Researcher: How does a binder grip a site where an acidic loop runs beside strands bearing aromatic and aliphatic side chains? The target is a carboxypeptidase regulatory-like domain-containing protein from Bacteroidota, and the binder is a nanobody, numbered sequentially rather than by an antibody scheme.

Target: MMNKYAVIFLVTLLPLFSCKKIEGEGGRSTIVGKVFMSDKSGNNQGEYFIPDYDVFIIYGEENDIYDEDMKTNFDGSFEFKNLREGTYTIYSYSEVSTNPSGLEPVFKTVTIGKKETVDIGTIEVSK

Starting binder: QVQLQESGGGLVQPGGSLRLSCAASGTTKPLLFMGWYRQAPGKERELVASIFGNDLILYAESVEGRFTISRDNVKNTLYLQMNSLKPEDTAMYYCRDFRYESWGQGTQVTVSS

Co-folded model of the target and the binder:
């Protein structure tokens, strides 16, 4: 219980001066998309764009932990704003039906330019 | 191409311990989305433990408290420390890289008296 409060990762110290990583906040680009749930877990089977669902973003390809997260809006959409150009990986988790405590990440990687909005489409998760 | 090779399996008595290793090659970057699966004869492959990013470690209920997943990012090697082994832990154990979708060939763990 206490551990989840200690996991808050603050990225304010990113790099800042001699860093080769250019991705991150401070630009004018935006990544948008939606999360689609294919729920086959029995009682509440269905397919829908899922609200209030965690989406994670990794800045660049330097193998860092996720840099930001958010929850999807009521229509399943998400939006990461104010990004500099570069490569980003967005992911959400499926639940593994044969192992209820298991999660499986679903990734989308995109390279974006300056001053653009890029729709990466749908991250399809299941349970 | 990411390639994974498991080692460290073997025959052990109930209550014993083994440490599995999964060496990754074909990449210079640490693999941050990794897991261990197992498959017993006649059963479906199941997730045993996973380590996602640097902060999310998950275990199947049947192994929680007995198994520990860890990673050495310098060696690009995933580990599974298995303690208090039971006959029902007998299986072929596989490591998986979730981001690039690679699997090892497996290492056999047999727990019997």
């Amino acid at each position: 219980m206490m551990n989840k409060y200690a996991v808050i990762f603050l990225v304010t110290l990113l790099p800042l001066f001699s860093c080769k990583k250019i991705e991150g906040e401070g630009g004018r680009s935006t990544i948008v998309g939606k999360v689609f749930m294919s729920d086959k877990s029995g009682n509440n089977q269905g397919e829908y764009f899922i609200p209030d669902y965690d989406v994670f973003i990794i800045y660049g390809e330097e193998n860092d932990i996720y840099d930001e997260d958010m929850k999807t809006n009521f229509d399943g959409s998400f939006e990461f704003k104010n990004l500099r150009e570069g490569t980003y990986t967005i992911y959400s988790y499926s639940e593994v039906s044969t192992n209820p405590s298991g999660l499986e990440p679903v990734f989308k990687t995109v390279t974006i330019g300056k001053k653009e909005t890029v729709d990466i489409g749908t991250i399809e998760v299941s349970k | 191409q990411v390639q994974l090779q498991e080692s460290g399996g073997g025959l052990v008595q109930p209550g014993g311990s083994l440490r599995l290793s999964c060496a990754a090659s074909g990449t210079t970057k640490p693999l941050l989305f990794m897991g261990w699966y197992r498959q017993a004869p006649g059963k479906e492959r199941e997730l045993v433990a996973s380590i996602f990013g640097n902060d999310l470690i998950l275990y199947a209920e049947s192994v929680e408290g007995r198994f520990t997943i860890s990673r050495d990012n310098v060696k690009n090697t995933l580990y599974l420390q298995m303690n208090s082994l039971k006959p029902e832990d007998t299986a072929m154990y596989y490591c998986r890289d979730f981001r690039y979708e690679s699997w090892g060939q497996g290492t056999q763990v047999t727990v019997s008296s």

Modeller: The complexes here are computed, so every structure and outcome is a prediction, not a measurement. Initially, binder Phe33 lies against target Tyr91, Pro105 and Phe107, while binder Arg96 forms a salt bridge with target Glu104. Each round mutates the baseline, the best binder so far.

Researcher: Would I regret ordering tyrosine in place of Lys29, valine in place of Leu58 and tyrosine in place of Phe98?

Modeller: No, predicted binding improves, and this becomes the baseline. Position 29 in CDR1 trades a hydrogen bond to the target's Glu61 backbone for ring contact along Glu62, Asn63 and Asp64. The other mutations keep their partners, so that broader contact may be what helps.

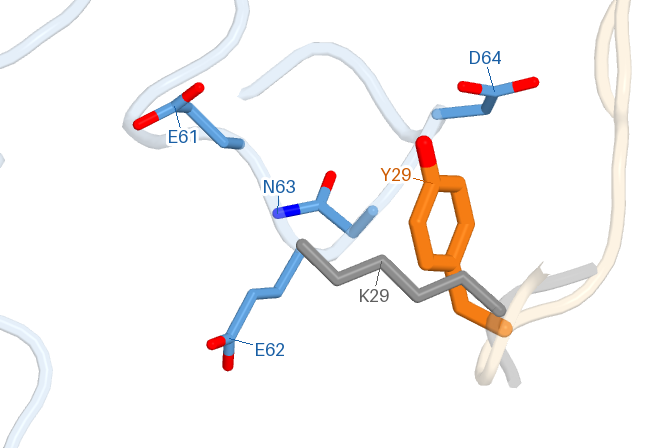
Tyrosine in place of Lys29 near target Glu61 to Asp64, with the old binder overlaid on the new pose (old side chain gray, new orange, target blue). In every panel, a dashed line is a polar contact in that particular model; the text follows the consensus of the predictions, so the two can differ.

Researcher: True or false: asparagine in place of Val58, with arginine in place of Tyr100, weakens binding.

Modeller: False, it is predicted to strengthen, and both carry forward. Asn58 in CDR2 shifts from target Leu103 to Ser101 and Gly102. In CDR3, Tyr100 only grazed the acidic loop, whereas Arg100 forms a salt bridge with target Asp64, a plausible gain.

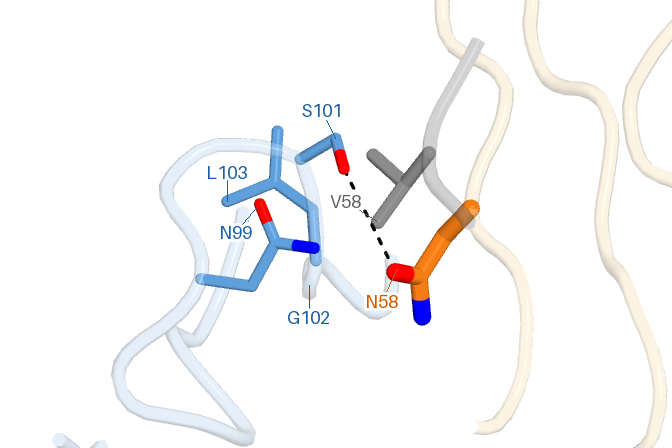
Asparagine in place of Val58, near target Ser101, Gly102 and Leu103.

Researcher: Imagine valine in place of Leu31 and tryptophan in place of Leu32. How would affinity compare?

Modeller: Predicted affinity is lower, so the baseline stays. Position 31 remains peripheral, and Trp32 keeps leucine's contacts with target Asp64 and Ile65. Binder Tyr29 loses a hydrogen bond to the target's Glu61 backbone, perhaps because the bulkier ring disturbs CDR1.

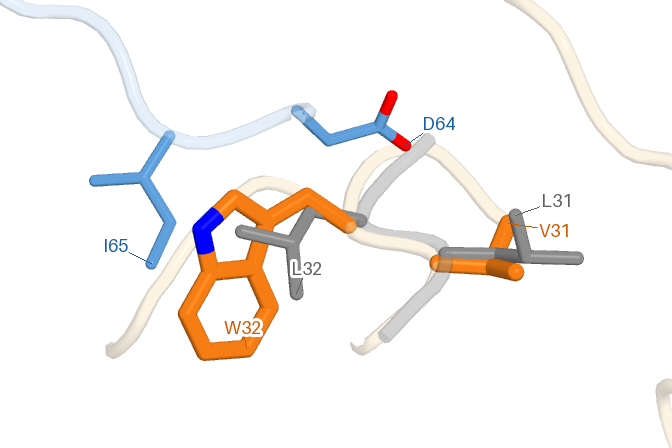
Tryptophan in place of Leu32 and valine in place of Leu31, near target Asp64 and Ile65.

Researcher: Would I regret leucine in place of both Phe52 and Gly53?

Modeller: No, modelled binding improves, giving a new baseline. Leu52 gives up target Tyr93 and Glu104 but touches Leu103 and Pro105. Leu53 reaches target Ile65 and Tyr66, which glycine left alone, probably burying more hydrophobic surface. Binder Tyr29 now hydrogen-bonds to target Glu62.

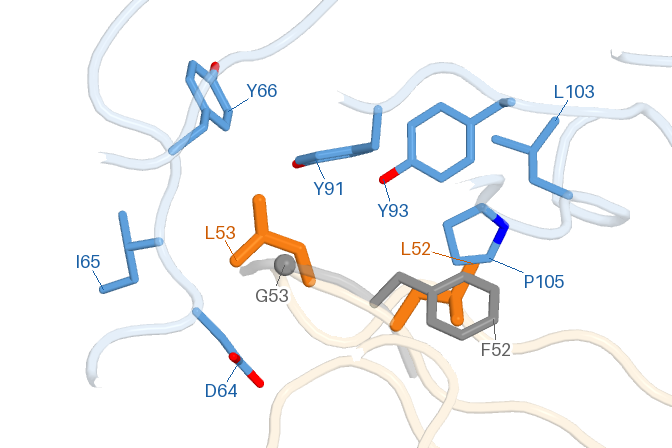
Leucines in place of Phe52 and Gly53, near target Ile65, Tyr66, Leu103 and Pro105.

Researcher: True or false: glycine in place of Leu53, arginine in place of Leu56 and lysine in place of Arg99 weaken binding.

Modeller: True, in the prediction. Gly53 abandons target Ile65 and Tyr66, and Arg56 swaps target Ser101 for Tyr93. Lys99 keeps the salt bridge to target Asp64 but loses arginine's contact with Ile58 and hydrogen bond to Thr89. Charge alone may not suffice.

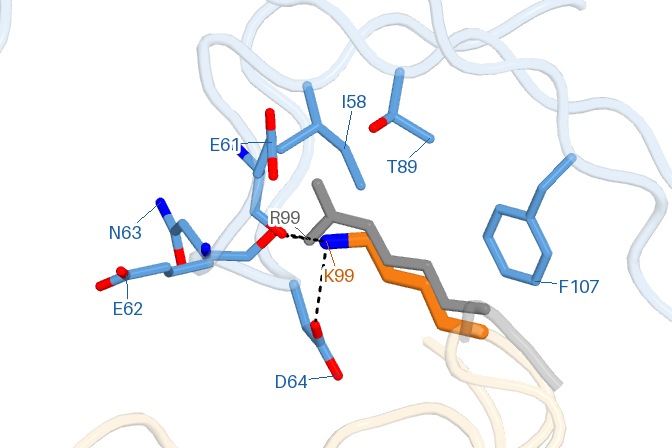
Lysine in place of Arg99, near target Ile58, Asp64, Thr89 and Phe107.

Researcher: Imagine methionine in place of Tyr29 and aspartate in place of Leu32. What happens to affinity?

Modeller: Computed affinity is far lower. Met29 cannot supply tyrosine's hydrogen bond to target Glu62. Asp32 loses target Ile65 and puts a negative charge beside Asp64, where repulsion is likely.

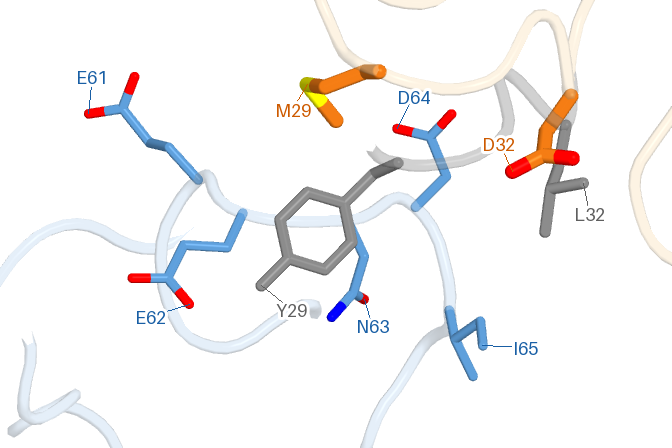
Methionine in place of Tyr29 and aspartate in place of Leu32, along target Glu61 to Ile65.

Researcher: Would I regret glutamate in place of Leu31, arginine in place of Ile57 and lysine in place of Arg100?

Modeller: Probably; predicted binding is far worse. Glu31 brings like charge near target Asp64, while Lys100 fails to keep the salt bridge there. Position 57 also loses its backbone hydrogen bond to target Ser101. Any of these could contribute.

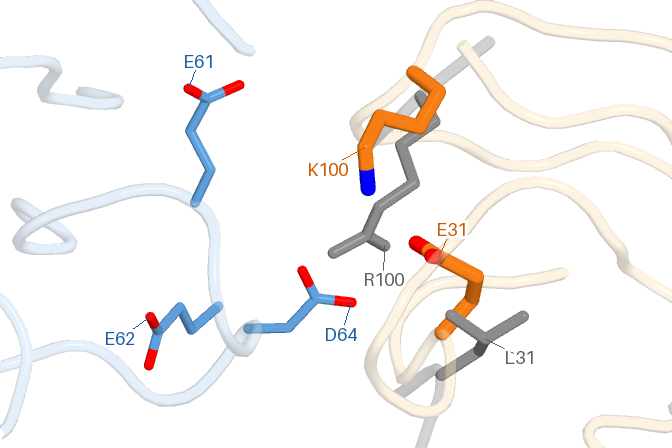
Lysine in place of Arg100 and glutamate in place of Leu31, near target Glu61, Glu62 and Asp64.

Researcher: True or false: glycine in place of Leu32, with methionine in place of Leu56, weakens binding.

Modeller: False; predicted binding hardly shifts, and the baseline stands. Gly32 loses side-chain contact but keeps the backbone hydrogen bond to target Asp64, suggesting that leucine is dispensable there. Met56 holds target Leu103 but not Ser101. New hydrogen bonds from binder Asn58 to target Ser97 and Asn99 may compensate.

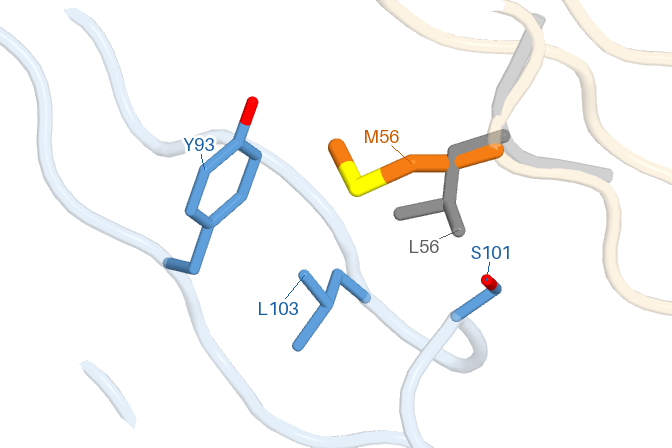
Methionine in place of Leu56, near target Tyr93, Ser101 and Leu103.

Researcher: Imagine lysine in place of Leu52 and leucine in place of Tyr98. How does affinity compare?

Modeller: It is predicted to be far lower, with no reliable binding arrangement to inspect. In the baseline both residues touch target Pro105, so adding charge beside that nonpolar patch while removing a ring plausibly spoils the fit.

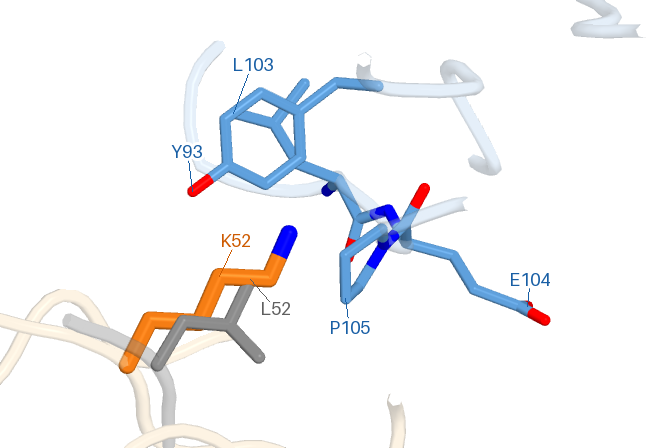
Lysine in place of Leu52, overlaid on the baseline pose near target Leu103 and Pro105.

Researcher: Would I regret arginine in place of Ser50 and methionine in place of Leu52?

Modeller: Probably; modelled binding worsens. Ser50 hardly reached the target, whereas Arg50 gains a salt bridge to target Glu104 and hydrogen bonds to the Pro100 and Ser101 backbone. But Met52 loses target Leu103, and binder Leu56 and Ile57 release Ser101. The new bonds apparently don't repay those losses.

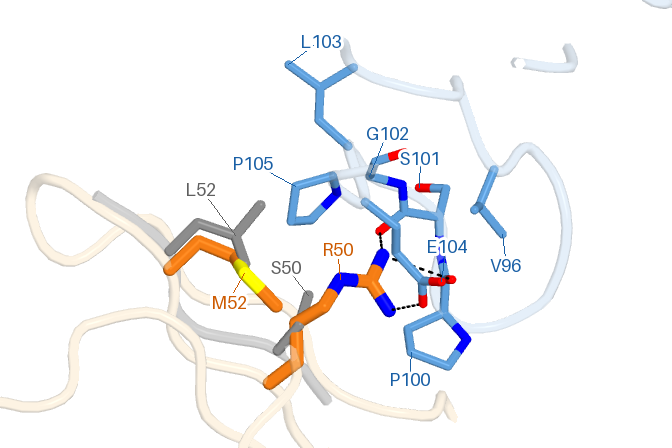
Arginine in place of Ser50 and methionine in place of Leu52, along target Pro100 to Pro105.

Researcher: True or false: tyrosine in place of Leu53, with valine in place of Arg99, weakens binding.

Modeller: True, the predicted drop is large, and the binder shifts position. Tyr53 retains target Ile65 and Tyr66, but Val99 keeps only Phe107. Losing arginine's salt bridge to target Asp64 and hydrogen bonds to Gly60, Asn63 and Thr89 is the likelier cause.

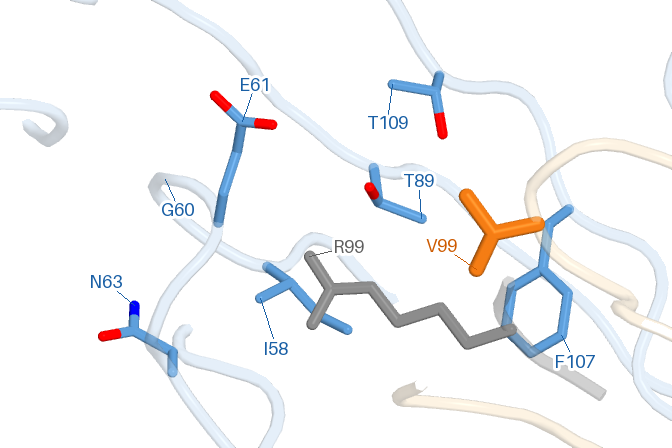
Valine in place of Arg99, near target Gly60, Asn63, Thr89 and Phe107.

Researcher: Imagine leucine in place of Phe33 and histidine in place of Leu56. Where does affinity go?

Modeller: Far down, in the prediction. Leu33 keeps target Asp64 and Phe107 but loses Tyr91 and Pro105, suggesting that a broad ring is needed to span them. His56 also loses target Ser101, though methionine did that in a tolerated variant.

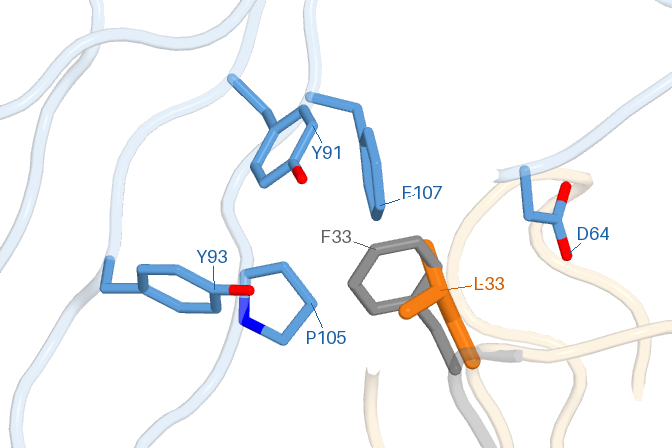
Leucine in place of Phe33, near target Tyr91, Pro105 and Phe107.

Researcher: Would I regret alanine in place of Leu31 and asparagine in place of Arg99?

Modeller: Probably; predicted binding is far worse, and the complex is too uncertain to read contacts from. Leu31 only brushed target Asp64, so I suspect position 99, where asparagine lacks arginine's reach and charge.

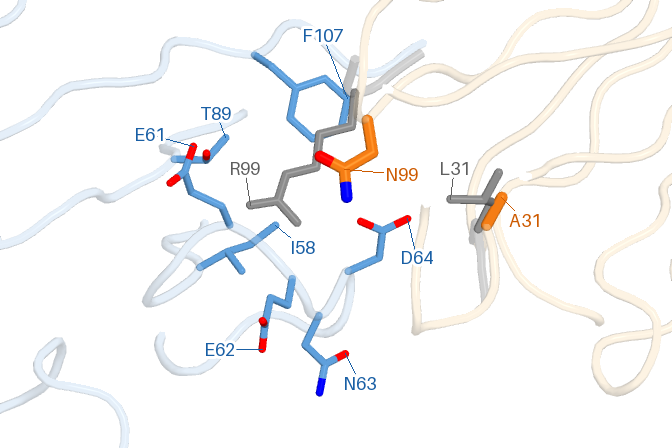
Asparagine in place of Arg99 and alanine in place of Leu31, overlaid on the baseline pose near target Asp64, Thr89 and Phe107.

Researcher: True or false: serine in place of Leu52, with proline in place of Arg100, weakens binding.

Modeller: True, computed binding falls sharply, without a trustworthy pose. Serine offers little to cover target Leu103 and Pro105, while proline cannot form the salt bridge to target Asp64 and may distort CDR3.

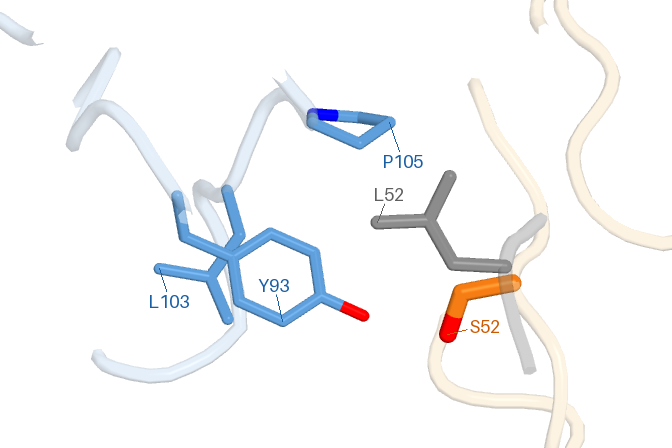
Serine in place of Leu52, overlaid on the baseline pose near target Leu103 and Pro105.

Researcher: Imagine glycine in place of Asn58 and glutamine in place of Tyr98. How does affinity compare?

Modeller: Predicted affinity is lower. Gly58 loses target Gly102 and only skims Ser101, while Gln98 keeps target Pro105 but loses Glu104. Both cover less of the target, which may explain it.

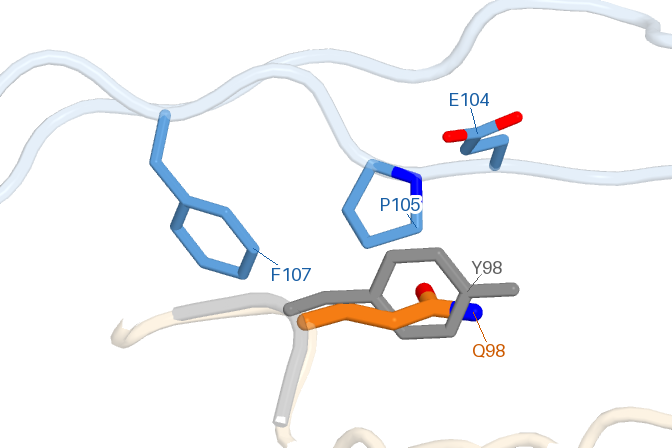
Glutamine in place of Tyr98, near target Glu104 and Pro105.

Researcher: Would I regret alanine in place of Asn58 and phenylalanine in place of Tyr98?

Modeller: Probably; modelled binding declines. Phe98 preserves the contacts with target Glu104 and Pro105. Ala58 only grazes target Ser101 and Gly102, and binder Leu56 and Ile57 lose Ser101. That points toward position 58, without excluding a role for tyrosine's hydroxyl.

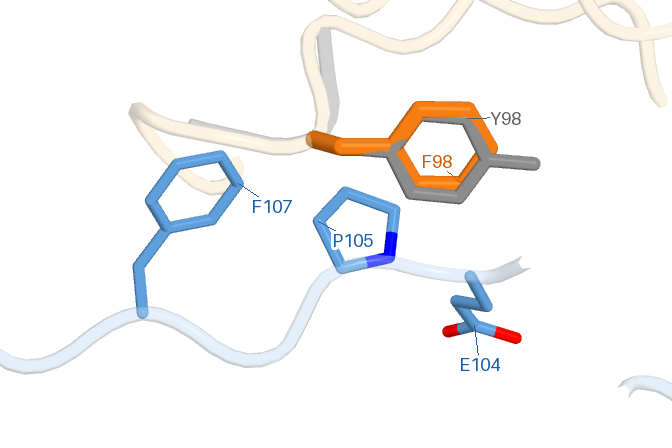
Phenylalanine in place of Tyr98, near target Glu104 and Pro105.

Researcher: True or false: valine in place of Leu31, methionine in place of Phe33 and aspartate in place of Asn58 weaken binding.

Modeller: True, as predicted. Val31 stays peripheral, and Asp58 keeps target Gly102 but loses Ser101. Met33, like leucine there, misses target Tyr91 and Pro105, again suggesting that the ring matters.

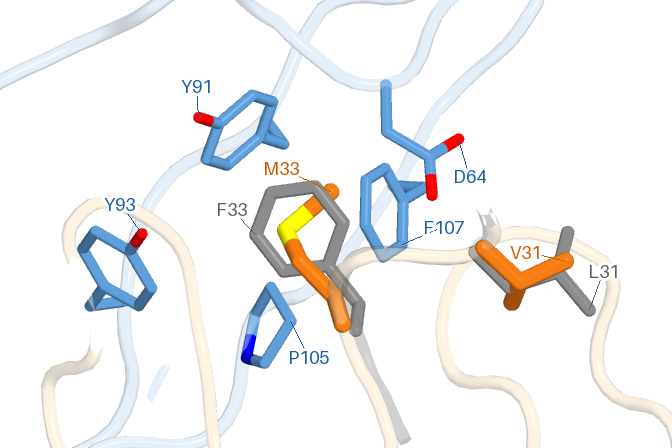
Methionine in place of Phe33 and valine in place of Leu31, near target Asp64, Tyr91, Pro105 and Phe107.

Researcher: Imagine aspartate in place of Leu56 and threonine in place of Arg99. How does affinity fare?

Modeller: Predicted affinity is far lower, and no dependable complex emerges. Aspartate seems ill suited to covering target Leu103, and threonine is probably too short for arginine's network around the acidic loop.

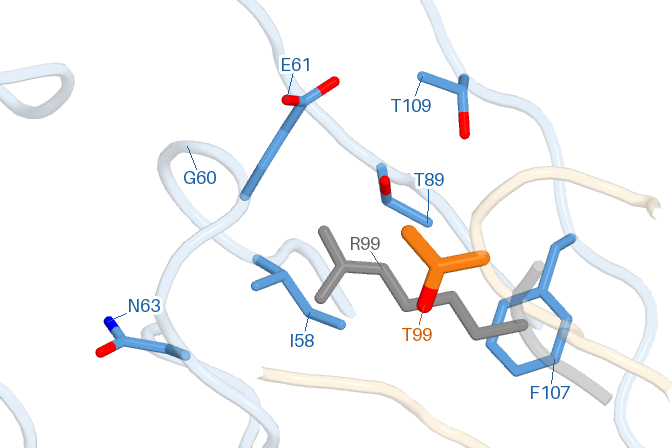
Threonine in place of Arg99, near target Gly60, Asn63, Thr89 and Phe107.

Researcher: Which design comes out best?

Modeller: The baseline from round four, carrying Tyr29, Leu52, Leu53, Asn58, Tyr98 and Arg100. It is predicted to bind far better than the start, with a confidently modelled interface.

Final binder: QVQLQESGGGLVQPGGSLRLSCAASGTTYPLLFMGWYRQAPGKERELVASILLNDLINYAESVEGRFTISRDNVKNTLYLQMNSLKPEDTAMYYCRDYRRESWGQGTQVTVSS

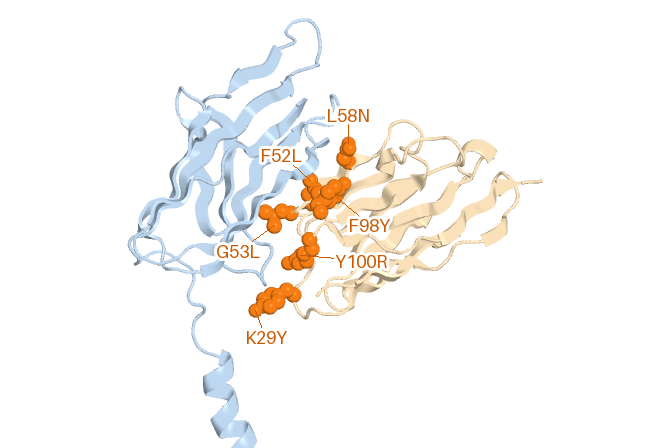
The final complex, with the target pale blue, the binder pale orange and side chains that differ from the start as orange spheres.

Researcher: What does this target want from a binder?

Modeller: Mutations came in groups, so individual roles are inferred. At the target's acidic loop, the predictions favor binder arginines at 99 and 100 pairing with Asp64, and tyrosine at 29 beside Glu62. On the nonpolar surface, they favor phenylalanine at 33 across target Tyr91, Pro105 and Phe107, leucine at 52 and leucine or methionine at 56 against Leu103, and leucine at 53 against Ile65 and Tyr66. Binder Asn58 suits the target's Ser101 loop, while Tyr98 and the untested Arg96 meet Glu104.

They disfavor acidic residues at binder positions 31 and 32, charged or small polar residues at 52 and 56, losing the ring at 33 or 98, and replacing Arg99 or Arg100, even with lysine.